Designing a minibinder against a Bacteroidota RNA polymerase sigma-70 factor

The sigma-70 target, possibly one domain of the full protein: MAENDQEALRVLYDHYSKRLFELAYAIVRSKEMAEEVVGDVFIQVWQKRKRIHTVENFSFYLYVMTRNSSRSYLRKYGQKKLLDLDELALPIYQIDASPEDLMISGEALQAINRAINELPPQCRMVFKLVKEDGLKYREVAELLHLSPKTVENQMGIALKKMHAALQIYRREQR

The starting binder, 72 residues long: MTRQEVIEDLTVFGYFIFGGSEEAREFYNDLSKMSNEELLEFVKEQAKKYPPPFKDLLEEHVEYMEEIIENQ

Modelled complex:
Amino acid sequence: MAENDQEALRVLYDHYSKRLFELAYAIVRSKEMAEEVVGDVFIQVWQKRKRIHTVENFSFYLYVMTRNSSRSYLRKYGQKKLLDLDELALPIYQIDASPEDLMISGEALQAINRAINELPPQCRMVFKLVKEDGLKYREVAELLHLSPKTVENQMGIALKKMHAALQIYRREQR
Amino acid sequence: MTRQEVIEDLTVFGYFIFGGSEEAREFYNDLSKMSNEELLEFVKEQAKKYPPPFKDLLEEHVEYMEEIIENQ
Repeated sequence: MAENDQEALRVLYDHYSKRLFELAYAIVRSKEMAEEVVGDVFIQVWQKRKRIHTVENFSFYLYVMTRNSSRSYLRKYGQKKLLDLDELALPIYQIDASPEDLMISGEALQAINRAINELPPQCRMVFKLVKEDGLKYREVAELLHLSPKTVENQMGIALKKMHAALQIYRREQR
Repeated sequence: MTRQEVIEDLTVFGYFIFGGSEEAREFYNDLSKMSNEELLEFVKEQAKKYPPPFKDLLEEHVEYMEEIIENQ
């Protein structure tokens, strides 16, 4: 076995494992199951390594594999047998920008963070996949079995929630 | 709403819709250089590009800028 293939797999794991774990955990709601899902995904990547370069959008392919494996684990081992977008288990969101980057106060930034974490689970998952994970609206729509219009609408709802939070914050500062 | 608060809102929107941290800072600086009339036209143009509910939010900011210009 060529060391280059093993090194390439390690680089992919280091780069994607956290994001894929977060998706899996959101679906299966078990650390142990999510770890197994991610492991299974990378075993499949290894098994298919000769053809992996033919995949047009490899990043998105990993997300699809993770969602599918998560659904299989839910079906086999979960207390709930089907994916429910209203019951996703999402980590606490923190904006990856400083107050200086956004030209607002740290307190205003925290108001925005709280607003995002109060979004309904489906809306917050859409927001996470688009903004944190960099997926396109069409990709998120396919991943979550939603229309692209629904994904766009959910992003707008998130922005309205954030705007309302800023308006409240400003009123309290006066 | 003040002009500065409009610019802050637009910067936050830009970070989440248009780009990341570096683009947001550059965007803020670009907005800050605009006259109130230029800023109004900018927000009007953006509102044409996006559907509700983001369009509605941008149209609210058109109204804010119209009021600011009327009172200057």

The target site has a hydrophobic centre, including L102, I104, F127, L159 and M162, bordered by polar residues such as D101, K131, E152, H163 and R170. The starting binder meets it mainly through helices 1 and 4. Throughout, residues numbered above 72 are the target's, and the rest are the binder's. All structures and binding outcomes here are computed predictions, not measurements. Each design builds on the current lead, initially the starting binder, and its changes are kept only if it takes the lead.

1. Would T11I+Y15F+L57P be a gain or a loss for binding? A large predicted loss, with no reliable placement of the binder. L57 lies against L159, K160 and H163, and proline there probably disrupts helix 4, though the two helix 1 changes may contribute.

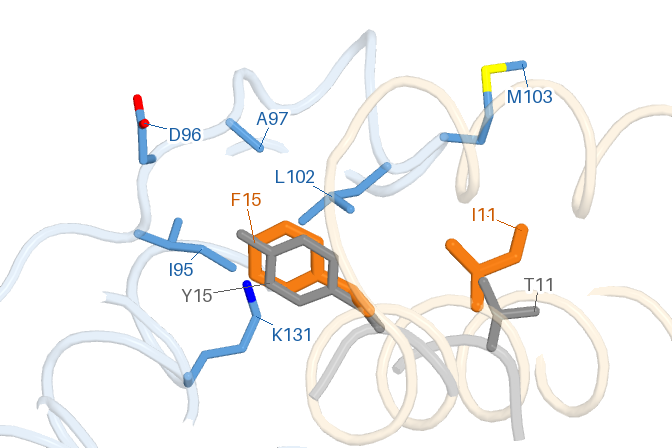
Y15F and T11I near target I95, L102 and K131, with old side chains gray, new ones orange and target residues blue. In every panel, a dashed line is a polar contact in that particular model; the description keeps to bonds found in a majority of the models.

2. Does E5D+Y15W+P53T hold the target as well as before? Yes, it is predicted to hold better, and becomes the current lead. The larger W15 keeps I95, L102 and K131 and trades A97 for M162, toward the hydrophobic centre. D5 forms a salt bridge with R170 where E5 pairs with R174, and T53 sits against E152 and N153. Any of the three could supply the gain.

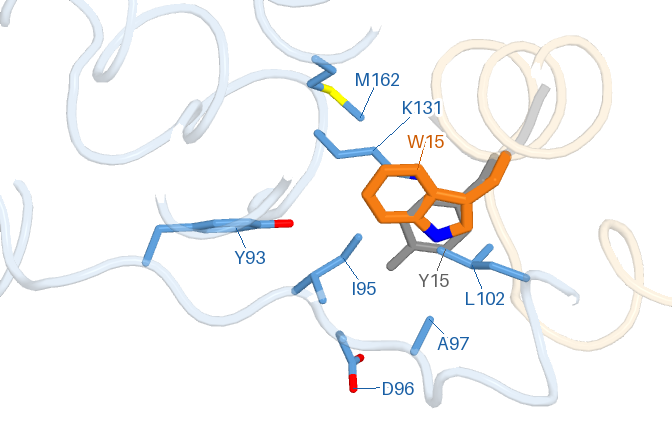
Y15W with target I95, L102, K131 and M162.

3. How does E8M+D9E+H61Q affect affinity? Predicted affinity falls sharply. M8 still touches I104 but cannot pair with R170. The longer E9 keeps its own salt bridge to R170, while D5 loses one, and position 61 stays marginal. Weaker charge pairing around R170 is a plausible cause.

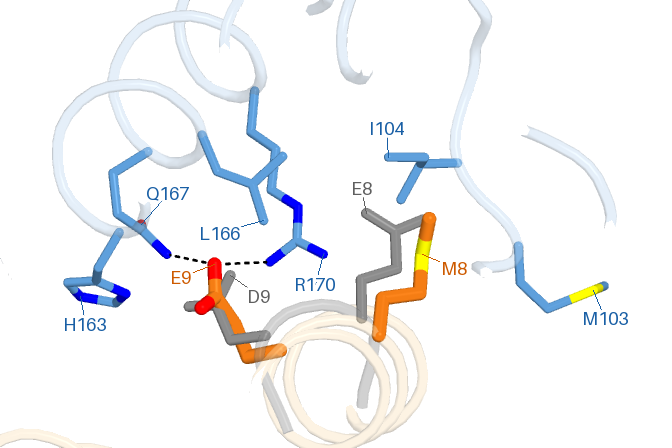
D9E and E8M with target I104, H163 and R170.

4. Does D9H+L57E bind more poorly than the current lead, as a colleague suspects? Yes, far more poorly in the prediction, which finds no dependable binding arrangement. H9 removes a charge that pairs with R170, and E57 puts a carboxylate where leucine meets the hydrophobic L159. Both are likely costly.

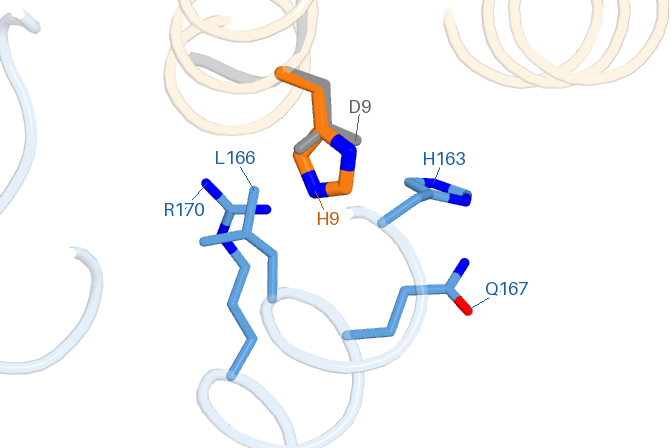
D9H with target H163, Q167 and R170.

5. Is V12I+F16V a gain or a loss? A predicted gain, and the new lead. Position 12 shifts from I112 and L166 to L102 and I104. V16 gives up M155 and A158 but retains F127, L159 and M162. Meanwhile W15 reaches F127 and the G19 backbone hydrogen-bonds to K131, so the pair may let helix 1 settle more comfortably.

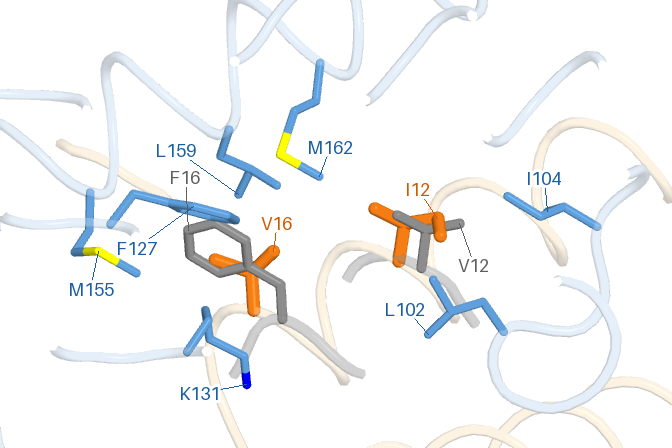
F16V and V12I with target L102, I104, F127 and L159.

6. Does D5M+D9Q+F54K keep the current lead's grip? No, it is expected to hold less well. Neutral M5 and Q9 forfeit their positions' salt bridges to R170. K54 pairs with E152 but abandons the phenylalanine's packing against M155, G156 and L159. The new charge pair apparently cannot cover these losses.

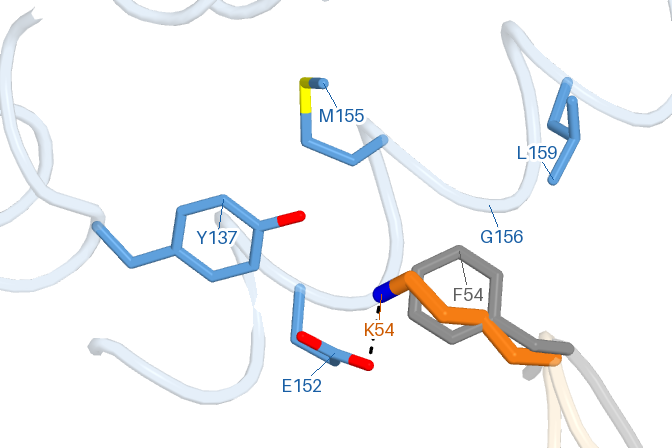
F54K with target E152, M155 and L159.

7. What does V16W+A24L+F54R do to affinity? Modelled affinity drops steeply. W16 adds K131 and M155, and L24 rests on L102, but R54 leaves the nonpolar patch to hydrogen-bond with Y137. I12, F13 and G19 also lose contacts, perhaps because the bulky tryptophan displaces helix 1.

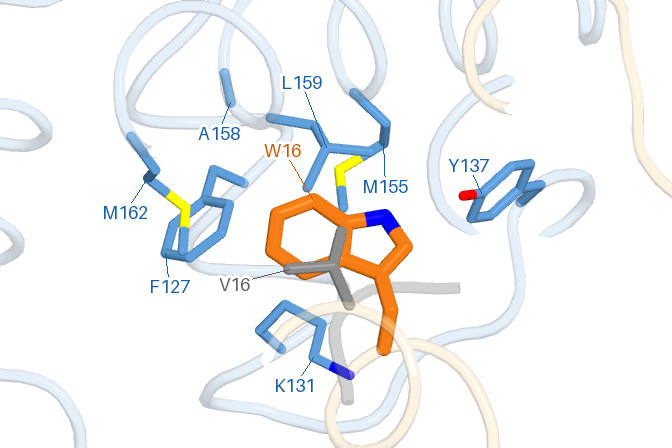
V16W with target F127, K131, M155 and M162.

8. A colleague expects F13Y+Y28W+P51N to weaken binding; does the prediction agree? It does. Y13 replaces packing against H163 with a hydrogen bond, and N51 adds one to E152, but W28 and R25 both lose M103. Since hydrogen bonds must compete with water, they may not repay the lost packing.

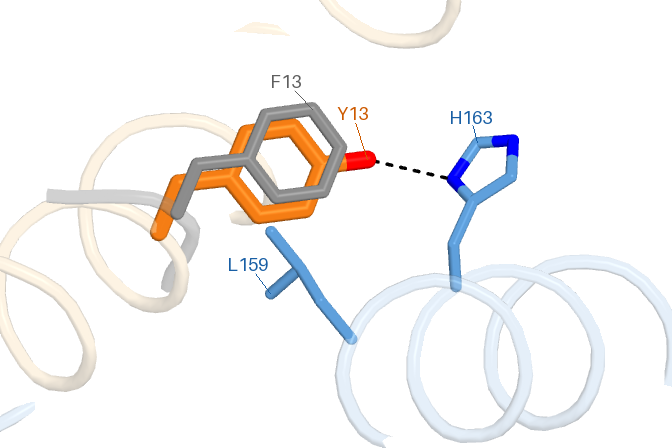
F13Y with target L159 and H163.

9. Would M1W+A24R help or hurt binding? It is predicted to hurt greatly. Both original residues only graze the target. W1 now meets H163 and Q167, while R24 meets L102 and brings a positive charge close to K131. Repulsion there may explain why I12, F13 and V16 shed contacts, although W1 could also be responsible.

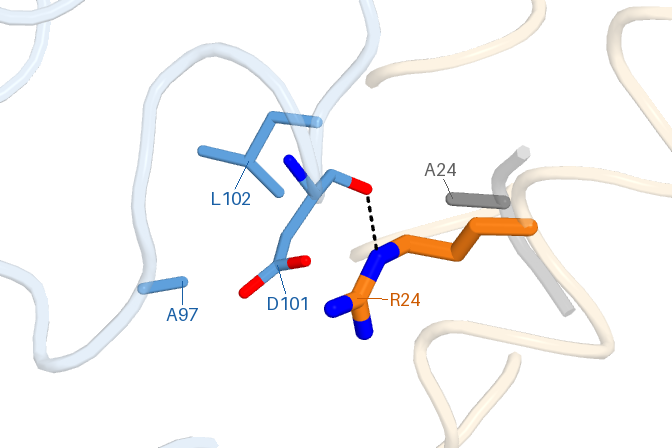
A24R with target A97, D101 and L102.

10. Does I17K+R25Q+D56I hold on as well as the current lead? No, its predicted hold is far weaker, and its position on the target becomes uncertain. The changes remove the charges behind the R25–D101 and D56–K160 salt bridges and put lysine where I17 touches L159. Their separate costs are unknown.

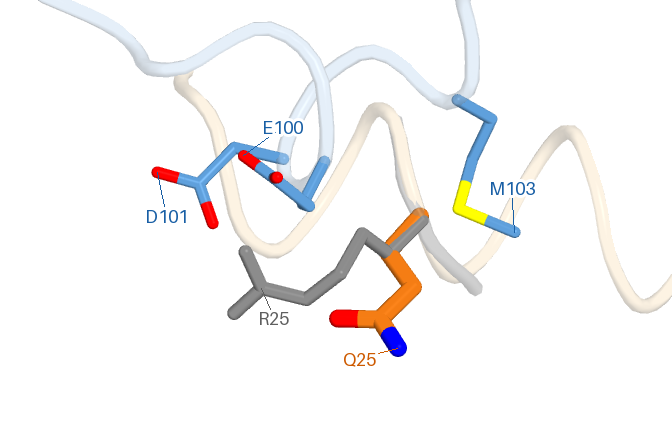
R25Q with target E100, D101 and M103.

11. How does affinity respond to I12F+L57F? Computed affinity decreases. F12 adds I95, I112 and M162 to its partners, but F57 loses K160, and E8, V16 and F54 each lose a contact. The rings may gain room at their neighbours' expense.

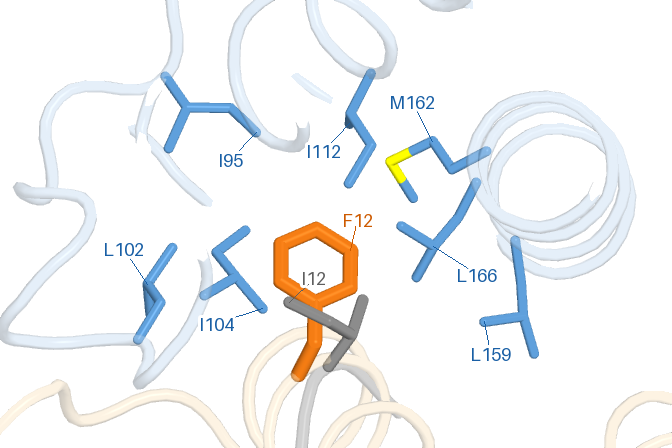
I12F with target I95, L102, I104, I112 and M162.

12. Is E8K+S21K+L57M a poorer binder, as a colleague thinks? Yes, it is predicted to be much poorer. M57 keeps leucine's partners and K21 adds A97, but K8 loses both I104 and the salt bridge to R170. Reversing the charge beside that arginine is the likeliest problem.

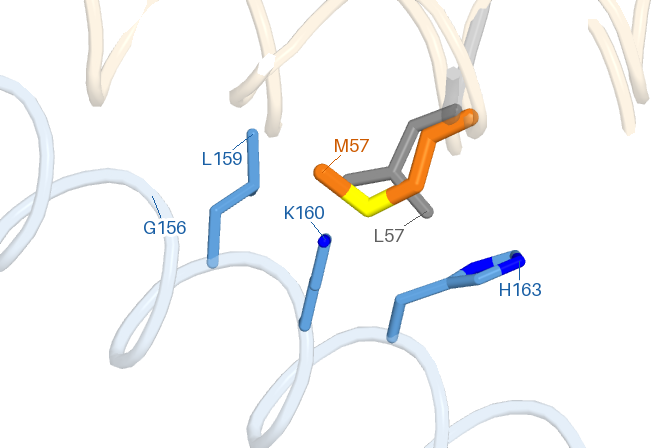
L57M with target L159, K160 and H163.

13. Does binding gain or lose from F13Y+S21T+Y64I? It loses in the prediction. Y13 again swaps packing on H163 for a hydrogen bond, T21 stays against D101, and I64 cannot reproduce the tyrosine's hydrogen bond to Q167. Both Y13 designs fall behind, though neither isolates that change.

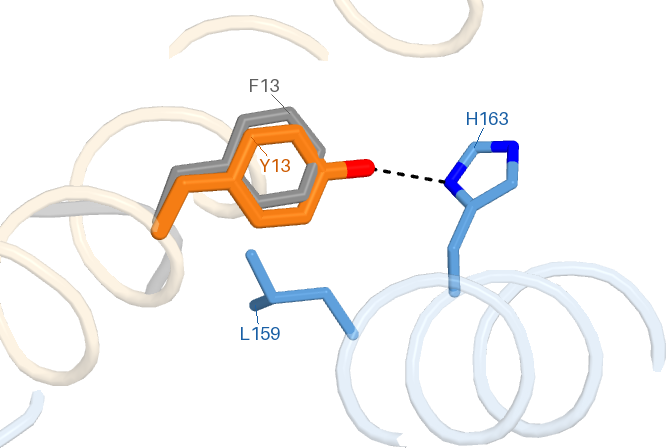
F13Y beside target L159 and H163.

14. Does M1S+I12T+D56E preserve the hold on the target? No, the modelled hold is much weaker. E56 maintains the K160 salt bridge, and M1 has little contact to lose. Suspicion therefore falls on the smaller, polar T12, which leaves L102 and I104 and only brushes other hydrophobic residues.

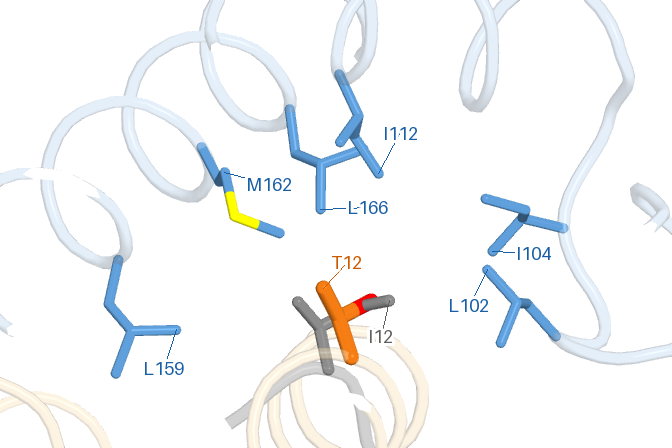
I12T with target L102, I104, I112 and L166.

15. What is the effect of F13Q+V16G on affinity? A large predicted decrease, with no convincing complex. F13 and V16 together cover F127, L159, M162 and H163. Glutamine and glycine probably strip away too much hydrophobic surface, and glycine may also loosen the helix.

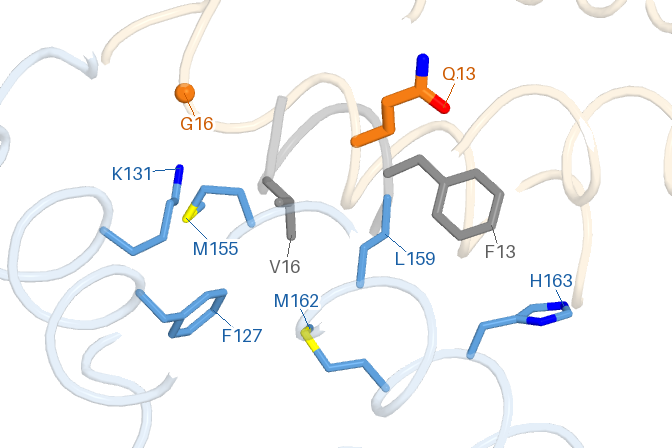
V16G and F13Q laid onto the earlier design's pose, with target F127, L159, M162 and H163.

16. A colleague believes F54L+D56S+L57F binds less well than the current lead; is that so? No, predicted binding is comparable, and the lead is unchanged. L54 retains only G156, F57 keeps L159 and H163, and S56 replaces the K160 salt bridge with a hydrogen bond. New contacts elsewhere, including I12 with L166 and an S21–D101 hydrogen bond, may compensate.

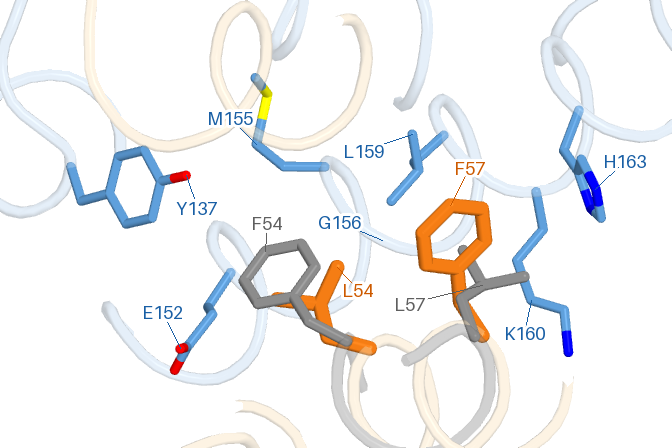
F54L and L57F with target G156, L159, K160 and H163.

17. Would E8Q+G14Y+T53S bring a gain or a loss? A predicted gain, making it the current lead. Q8 keeps I104, exchanges the R170 salt bridge for a hydrogen bond and adds another to the M103 backbone. S53 keeps the hydrogen bond to N153 and now bonds to E152 too. Y14 has no lasting target contact, though replacing glycine may steady helix 1. The combination succeeds even as I12 loses L102 and I104.

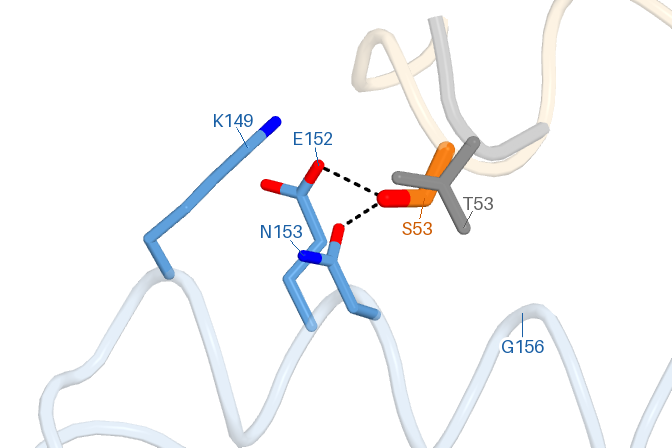
T53S with target K149, E152 and N153.

18. Does V16F+P51Y+E60N hold the target as firmly as before? No, it is predicted to hold less well. F16 regains M155 and A158, Y51 stays against E152, and N60 loses only faint contacts. However, the G19–K131 and S53–E152 hydrogen bonds disappear, suggesting that the added bulk shifts the fit.

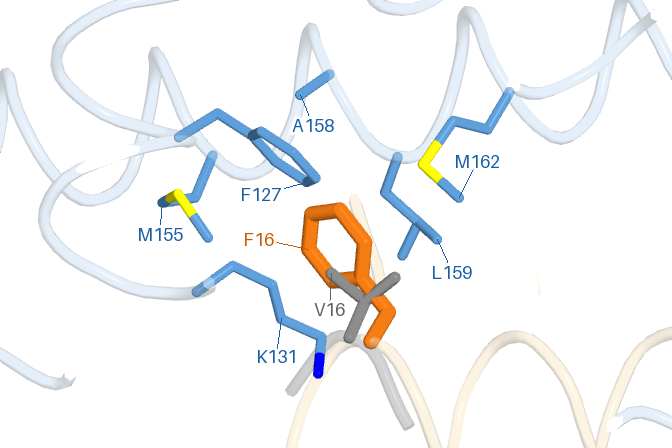
V16F with target F127, M155, A158 and L159.

Design 17 is the best overall, with a confidently modelled interface and far better predicted binding than the start. It carries E5D+E8Q+V12I+G14Y+Y15W+F16V+P53S.

Its sequence: MTRQDVIQDLTIFYWVIFGGSEEAREFYNDLSKMSNEELLEFVKEQAKKYPPSFKDLLEEHVEYMEEIIENQ

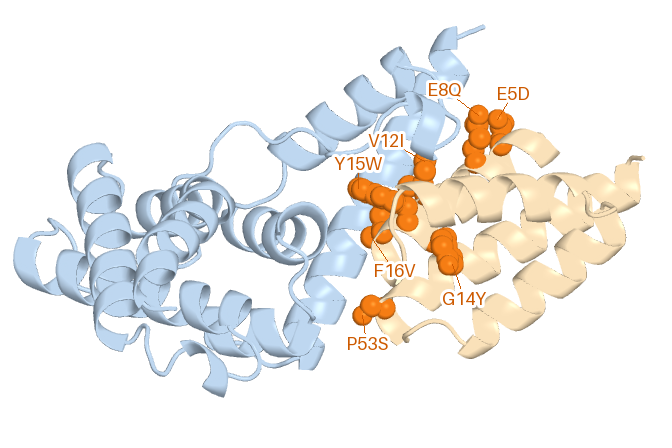
The whole final complex, with the target pale blue, the binder pale orange and side chains that differ from the start as orange spheres.

The predictions favor a fitted hydrophobic centre, although every preference is inferred from combined changes. On binder helix 1, that means F13 against L159 and H163, a large aromatic at 15 beside I95, L102 and K131, a compact valine at 16, and aliphatic residues at 12 and 17. On helix 4, positions 54 and 57 do best with nonpolar side chains such as phenylalanine or leucine.

Around the edge, they favor short acidic residues at 5 and 9 facing R170, glutamine or glutamate at 8, arginine at 25 for D101, and a small hydroxyl side chain at 53 for E152 and N153, with tyrosines kept at 28 and 64. They disfavor positive charge near target R170 or K131, polar or charged replacements in the hydrophobic centre, proline or glycine at helical contact positions, and aromatic bulk at 12 or 16, even when it touches more of the target.